# Side-chain edits on a minibinder for an FAD-binding protein

The target was an FAD-binding FR-type domain-containing protein from Acidobacteriota, and the sequence used may be a single domain of it. The site lay across helices and adjoining loops, where charged side chains surrounded a few nonpolar ones.

Target sequence: MILNLPIREVLPATPRAHIVRLDLDGHPFEYAAGQAVLVGNQGSETRKPYSIACAPEDARRDGWIELLVGMDEDPQGGPPFTLRRGVTVDVEGPLGTFTFPAAPVEGRFLFIAGGSGIAPLRAMLRHALQIPHANVGLLYSARTPDDFAYESELRALADAGHIELRQTVTRAGDTIDWRGARGRIGRVELGQLVHDAETLCFVCGPPALVDEVPKLLEEIGVCRSRIRIEEWS

Starting minibinder, 82 residues: MADDRYRATLYAIGDDPDRARAAYRLEAGGRTRWLAPDGTVVDPDRDGLDPDDPTPLALDSLEALAERSPRFREQLDAFLAA

In silico complex, binder last:
Amino acid sequence: MILNLPIREVLPATPRAHIVRLDLDGHPFEYAAGQAVLVGNQGSETRKPYSIACAPEDARRDGWIELLVGMDEDPQGGPPFTLRRGVTVDVEGPLGTFTFPAAPVEGRFLFIAGGSGIAPLRAMLRHALQIPHANVGLLYSARTPDDFAYESELRALADAGHIELRQTVTRAGDTIDWRGARGRIGRVELGQLVHDAETLCFVCGPPALVDEVPKLLEEIGVCRSRIRIEEWS
Amino acid sequence: MADDRYRATLYAIGDDPDRARAAYRLEAGGRTRWLAPDGTVVDPDRDGLDPDDPTPLALDSLEALAERSPRFREQLDAFLAA
């Protein structure tokens, strides 16, 4: 199904990405946390996939869906639609099988994000906070501290004790004032967030992250059936 | 399980990542109360809150927070009893 939706807002997320909100305009749009849409200019033959970055509950309350849209590092020339409030775009979906389960038996959820992989995981995390749970954790890797999307929201959730948050940067230079962890996600960071083997884990990010993190989770004791993965290209 | 006695919405407020604040908007029976995480009653206009914060989050329950903060527990209970 293809909808024609106006862009409600375009907000800065990072120096390399924008938050784009698409007004549902009263259209019913049912999806599961973790799913994506294909978006392009109205009538265009070109559409690109964007994970929906908000929970289904958010979309029902607010009447819009949210995307995290990268700008200048896409080898295919950036987003295939005009990022301006009031522009109508073609939206196809929902699609994708990287989803938060409808009736999880687990009560502990761990999200491991690299870069733009935060988008589907934020949707899942916000959904998880609205259902019965014992624990929600997020381990978020980015190139530099400026590349953490949703930083204010995630910090507020962590400071208030709603999530356990760990962040690491992989490309921090000598002049960057960053007091958090540095380097690739490793066993120490994951071990701080995996409280038992019954934790349901979601991994989304670049190929290196999705290749390595599941192995580390298994070494820590998380069963492979509790590790869900999405890589992006 | 969602607590049916009230709705709680978290607002992350502030434009400084090192000083971000949280506030909870409680709603029940047409009444509204704003609480800080430590249980302080806040006035969104006087205390620099922006109730139009672009990232509000509905929360399932504030029971875990109330267990950690006796002042927050007291204020939540008082709000529900009114």

At the start, binder L10 and Y24, on the first and second strands, rested against target L157 and H162, respectively. A binder loop carrying P56 and L57 ran past target R61, R126 and L129, while R68 on the binder's first helix reached the backbone of target A160.

Every structure and binding effect described here was predicted by computation, not measured. Each design was made from, and compared with, the best one up to that point, called the template.

## The loop beside target R126 and L129

L57Q ranked worse than the starting template. The leucine had lain against target R126 and L129, whereas the glutamine variant could not be placed on the target with confidence. A polar amide was probably a poor substitute beside a leucine and the hydrocarbon stem of an arginine.

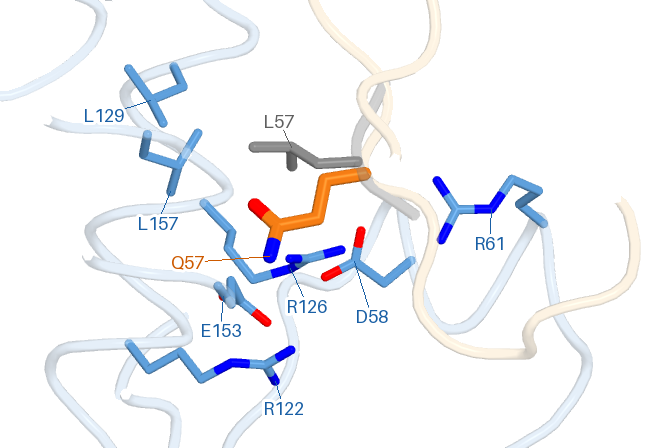
L57Q laid onto the template's pose near target R126, L129 and L157, with the old side chain in gray, the new one in orange and target residues in blue. Each close-up shows one of several predicted models, with close polar atoms joined by dashes; a bond that most other predictions lack is treated as absent in the text.

L57Q + A58H also underperformed in silico. Binder A58 had only grazed target Q130, and again no reliable complex emerged. The histidine did not rescue the glutamine edit, and the starting design remained the template.

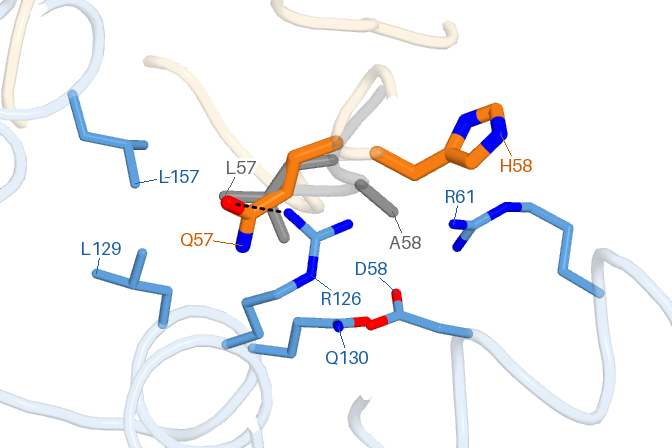
L57Q + A58H with target R61, R126, L129 and Q130.

## The edge of the site near target P145 and D146

D18R came out far ahead in the prediction. The aspartate, in a binder loop, had made no lasting contact with the target. The arginine formed a salt bridge with target D146, leaned against P145 and E151, and hydrogen-bonded through its own backbone to R155. Nearby, binder A12 and P17 gained contact with target S152, and P17 also with E151, while binder L59 left target H162.

Replacing a negative charge with a long, positive side chain plausibly suited this acidic patch and helped seat the surrounding loop. D18R was carried forward in the new template.

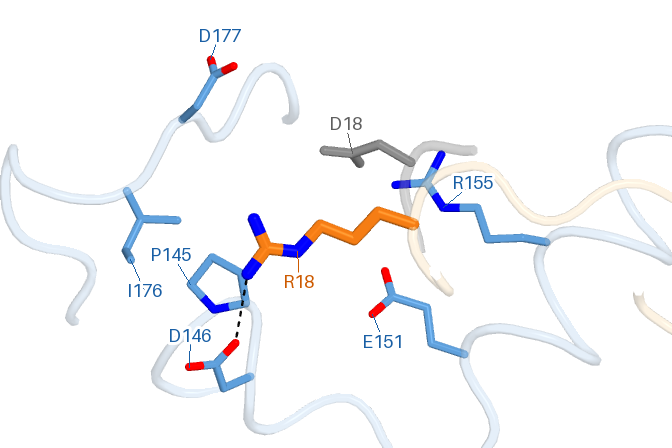
D18R, with the old binder laid onto the new pose, among target P145, D146, E151, R155 and D177.

## The strand and loops along target E153 to H162

T55I left the ranking about where it was. In the template, this loop threonine had only brushed target R21, R122, R126 and E153. Isoleucine settled against target E153 and L157, and the loop's contacts shifted: binder P54 gained a backbone hydrogen bond to target R126, while binder P56 lost its bonds to R61 and R126. Gains and losses may have cancelled, and the edit was not kept.

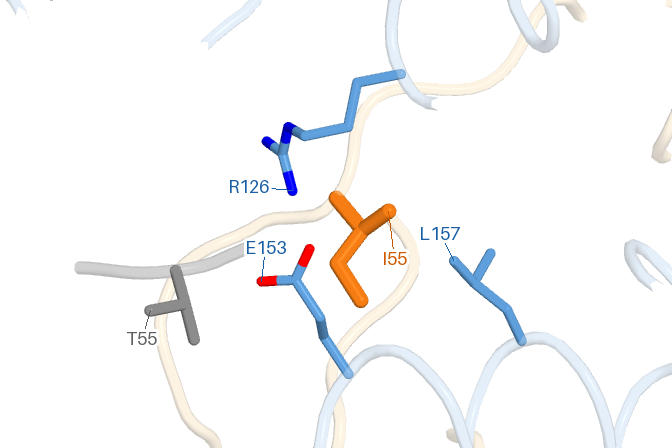
T55I, with the old binder laid onto the new pose, beside target R126, E153 and L157.

Y24L + L65A was strongly disfavored by the calculation. Binder Y24 had rested against target A160 and H162 and hydrogen-bonded to the histidine, while L65, on the first helix, had only skimmed A160. The variant had no dependable placement. Leucine lacks both the ring and the hydroxyl of tyrosine, and alanine may have left the helix less well supported, but the two effects could not be separated.

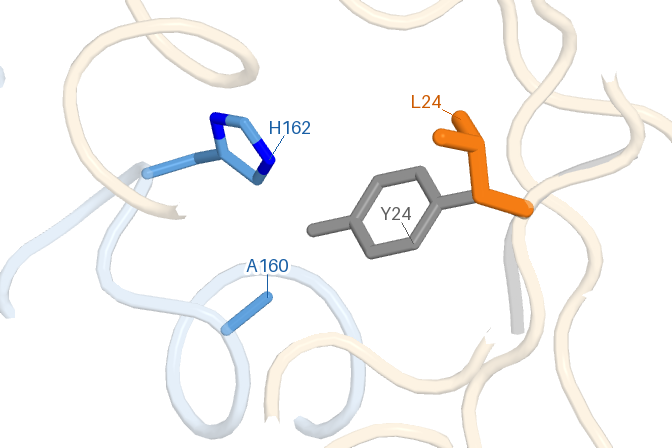
Y24L laid onto the template's pose next to target A160 and H162.

For T55R, the predicted effect was roughly neutral. Where threonine had made only glancing contacts, arginine stretched along target C54, D58, D62 and W64, forming a salt bridge with D62 and hydrogen bonds to the backbones of D58 and W64. It also came close to the positive charge of target R61, which may have offset those gains. A richer set of contacts did not mean a better rank, and T55 stayed.

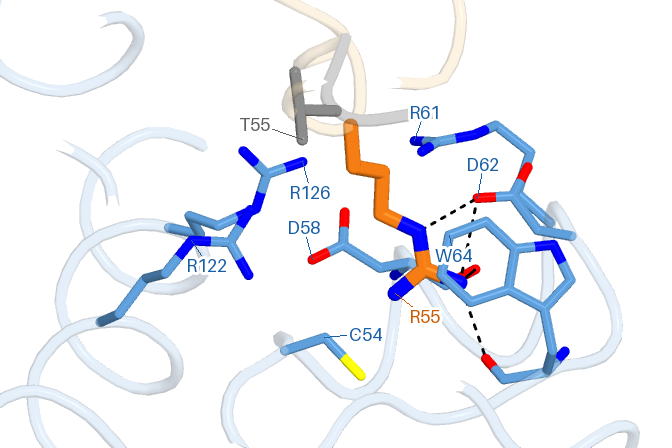
T55R with target C54, D58, R61, D62 and W64.

R21S came out behind the template in the prediction. The arginine, on the binder's second strand, had lain against target D159, whereas serine made only faint contact with A156. Binder L59 regained its contact with target H162, but this did not compensate. The position seemed to benefit from a long side chain, perhaps also a positive one, that could reach the aspartate.

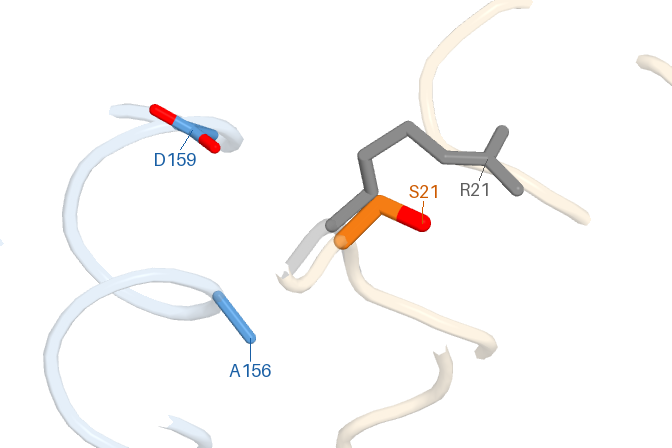
R21S beside target A156 and D159.

## Around target L129, A160 and H162

D53T + S61L outperformed the template in silico. At binder loop position 53, neither residue held a steady target contact. On the first helix, S61 had likewise had none, but leucine reached target L129 and H162. Meanwhile, binder R18 lost contact with target E151, and binder P56 lost its backbone hydrogen bonds to target R61 and R126.

The added nonpolar contact was a plausible source of the gain, although removing the charge at position 53 could also have contributed. Both edits joined D18R in the template.

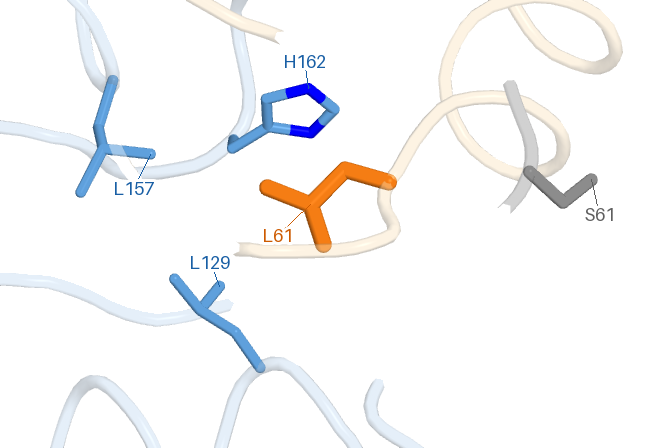
S61L, with the old binder laid onto the new pose, near target L129, L157 and H162.

Y11E + P37R ranked far worse. Binder Y11, on the first strand, had just grazed target A156, and P37, in a loop, had sat against target A160. No trustworthy complex was obtained for the variant. A long, charged arginine may have fitted badly where a compact proline met an alanine, or glutamate may have unsettled the strand.

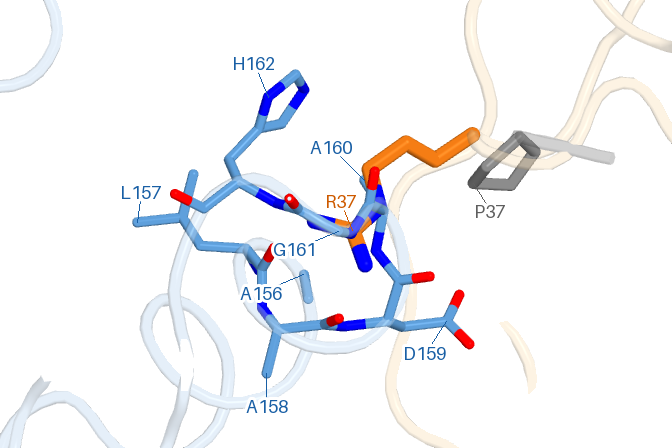
P37R laid onto the template's pose along target A156 to H162, including A160.

## The target helix at S152 and L157

The predicted effect of A20S + L65A was negative. Binder A20, in a loop, had rested against target S152, and serine kept that contact while adding a hydrogen bond. Binder L65 had lightly touched target A160 and H162, and alanine retained only the faint contact with H162. These contacts did not explain the decline. The cost of removing water from a hydroxyl, or weaker packing within the binder, might have been responsible.

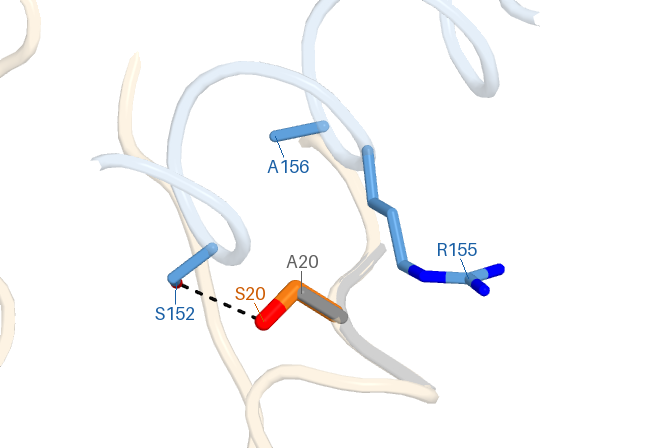
A20S beside target S152, R155 and A156.

A20Y + Y24L underperformed by a wide margin in silico. In this template, binder A20 sat against target S152, while Y24 only skimmed target H162. The variant could not be positioned reliably. Tyrosine may have been too bulky for the space at position 20. Y24L had now appeared in two large predicted losses, which cast suspicion on it without isolating its effect.

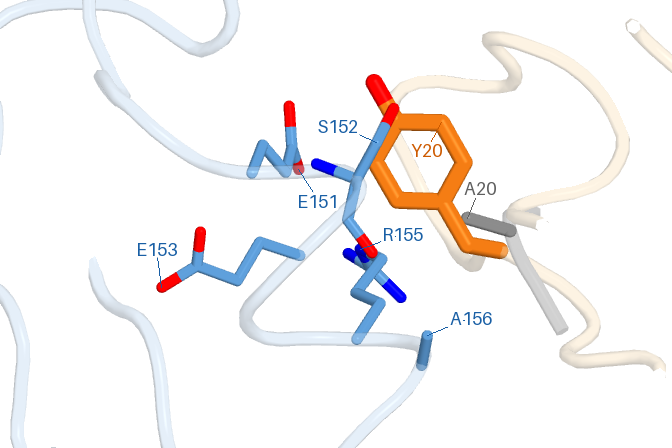
A20Y laid onto the template's pose near target E151, S152, R155 and A156.

P17L + L57M came out about level with the template. At binder position 17, contact moved from target E151 to S152. Binder L57 by now lay against target E153 and L157, with a backbone hydrogen bond to R126, whereas methionine met H162 instead. Both edits preserved nonpolar character, which may be why they were tolerated together. Neither was carried forward.

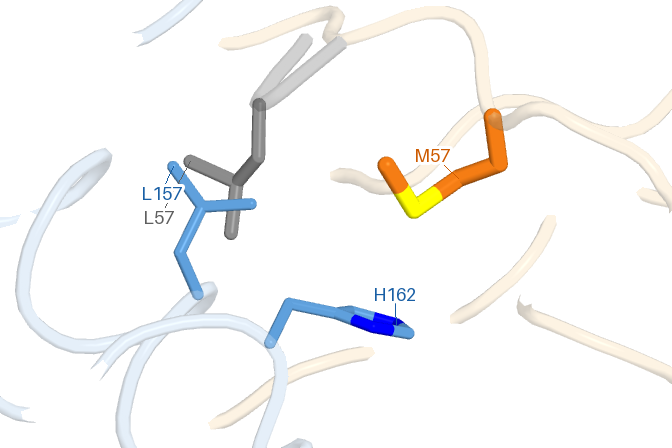
L57M, with the old binder laid onto the new pose, beside target L157 and H162.

The calculation heavily disfavored L57R. The leucine's contacts with target E153 and L157 gave way to a complex too uncertain to interpret, even though the glutamate offered arginine a potential charge partner. Together with the glutamine and methionine designs, this suggested that position 57 needed a nonpolar side chain.

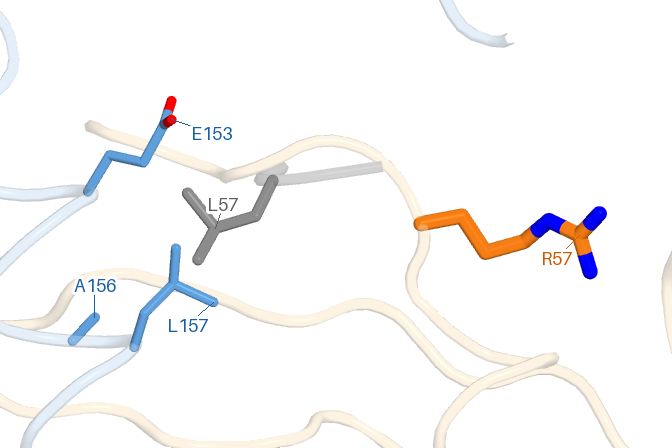
L57R laid onto the template's pose near target E153, A156 and L157.

## The target H133 loop and the helix around A156

A64R ranked better than the template. The alanine, on the binder's first helix, had only brushed target H162. Arginine reached the backbone of target H133 and formed a hydrogen bond there, although binder L61 lost its contact with H162. A long, flexible hydrogen-bond donor seemed well suited to reaching this target loop. A64R was added to the template.

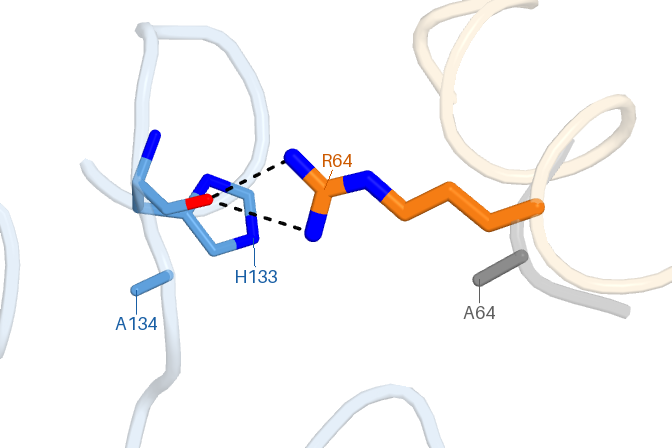
A64R, with the old binder laid onto the new pose, next to target H133 and A134.

A20H + R21N fell far behind in the prediction. Histidine lay against target R155 in place of alanine's contact with S152, and asparagine only grazed A156 and D159, where arginine had rested against D159. The losses spread to neighboring residues: binder P17 left target S152, and binder R18 and A22 lost their backbone hydrogen bonds to target R155 and D159, respectively. Extra bulk at position 20, shorter reach at position 21, or both may have displaced this segment from the target helix.

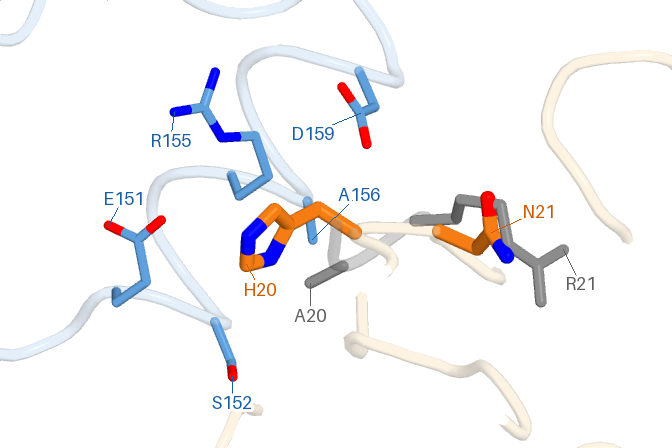
A20H + R21N with target S152, R155, A156 and D159.

P37K + R64Y had a strongly negative predicted effect. In the template, binder P37 had met target A160 and binder R64 had hydrogen-bonded to the backbone of target H133. The variant yielded no credible placement. Tyrosine may have been unable to reproduce the arginine's bond, and lysine again put a long, positive side chain at position 37, but neither edit was tested alone.

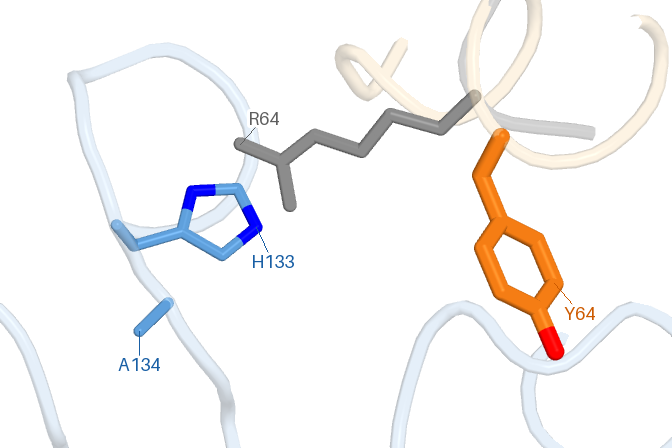
R64Y laid onto the template's pose beside target H133 and A134.

## The whole interface

The best design overall carried D18R + D53T + S61L + A64R. It ranked far better than the start, and its interface was predicted with confidence.

Final sequence: MADDRYRATLYAIGDDPRRARAAYRLEAGGRTRWLAPDGTVVDPDRDGLDPDTPTPLALDLLERLAERSPRFREQLDAFLAA

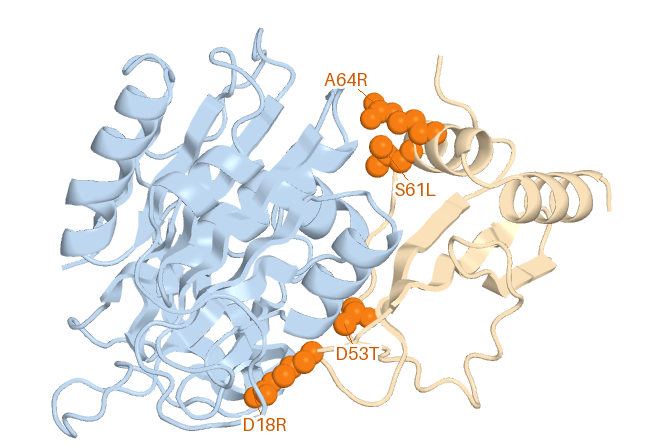
The final complex, with the target in pale blue, the binder in pale orange and the side chains that differ from the start as orange spheres.

The predictions favored a binder that covered the target helix from S152 to A160 and reached the loops on either side. Arginine at binder position 18, paired with target D146, gave the largest predicted gain, and arginine at position 64 helped where it could reach the backbone of target H133. Arginine was also preferred at position 21, beside target D159. Along the helix, binder L10, A12, A20, A22 and P37 supplied compact nonpolar contacts, although most were never varied.

Near target L129, H133 and H162, the calculation favored a nonpolar side chain at binder position 57 and leucine at position 61, the latter tested only together with T53, which lay against target E153 in the final model. That model also retained hydrogen bonds from binder Y24 to target H162 and from binder R68 to the backbone of target A160.

The clearest things to avoid, by these predictions, were a polar or charged residue at binder position 57 and a short one at position 21. Paired edits also argued, less directly, against enlarging A20, shortening L65, replacing Y11 or Y24, or exchanging P37 for a long, positive side chain. Extra contacts at position 55 brought no predicted advantage, so a new contact was best judged alongside what the rest of the interface gave up.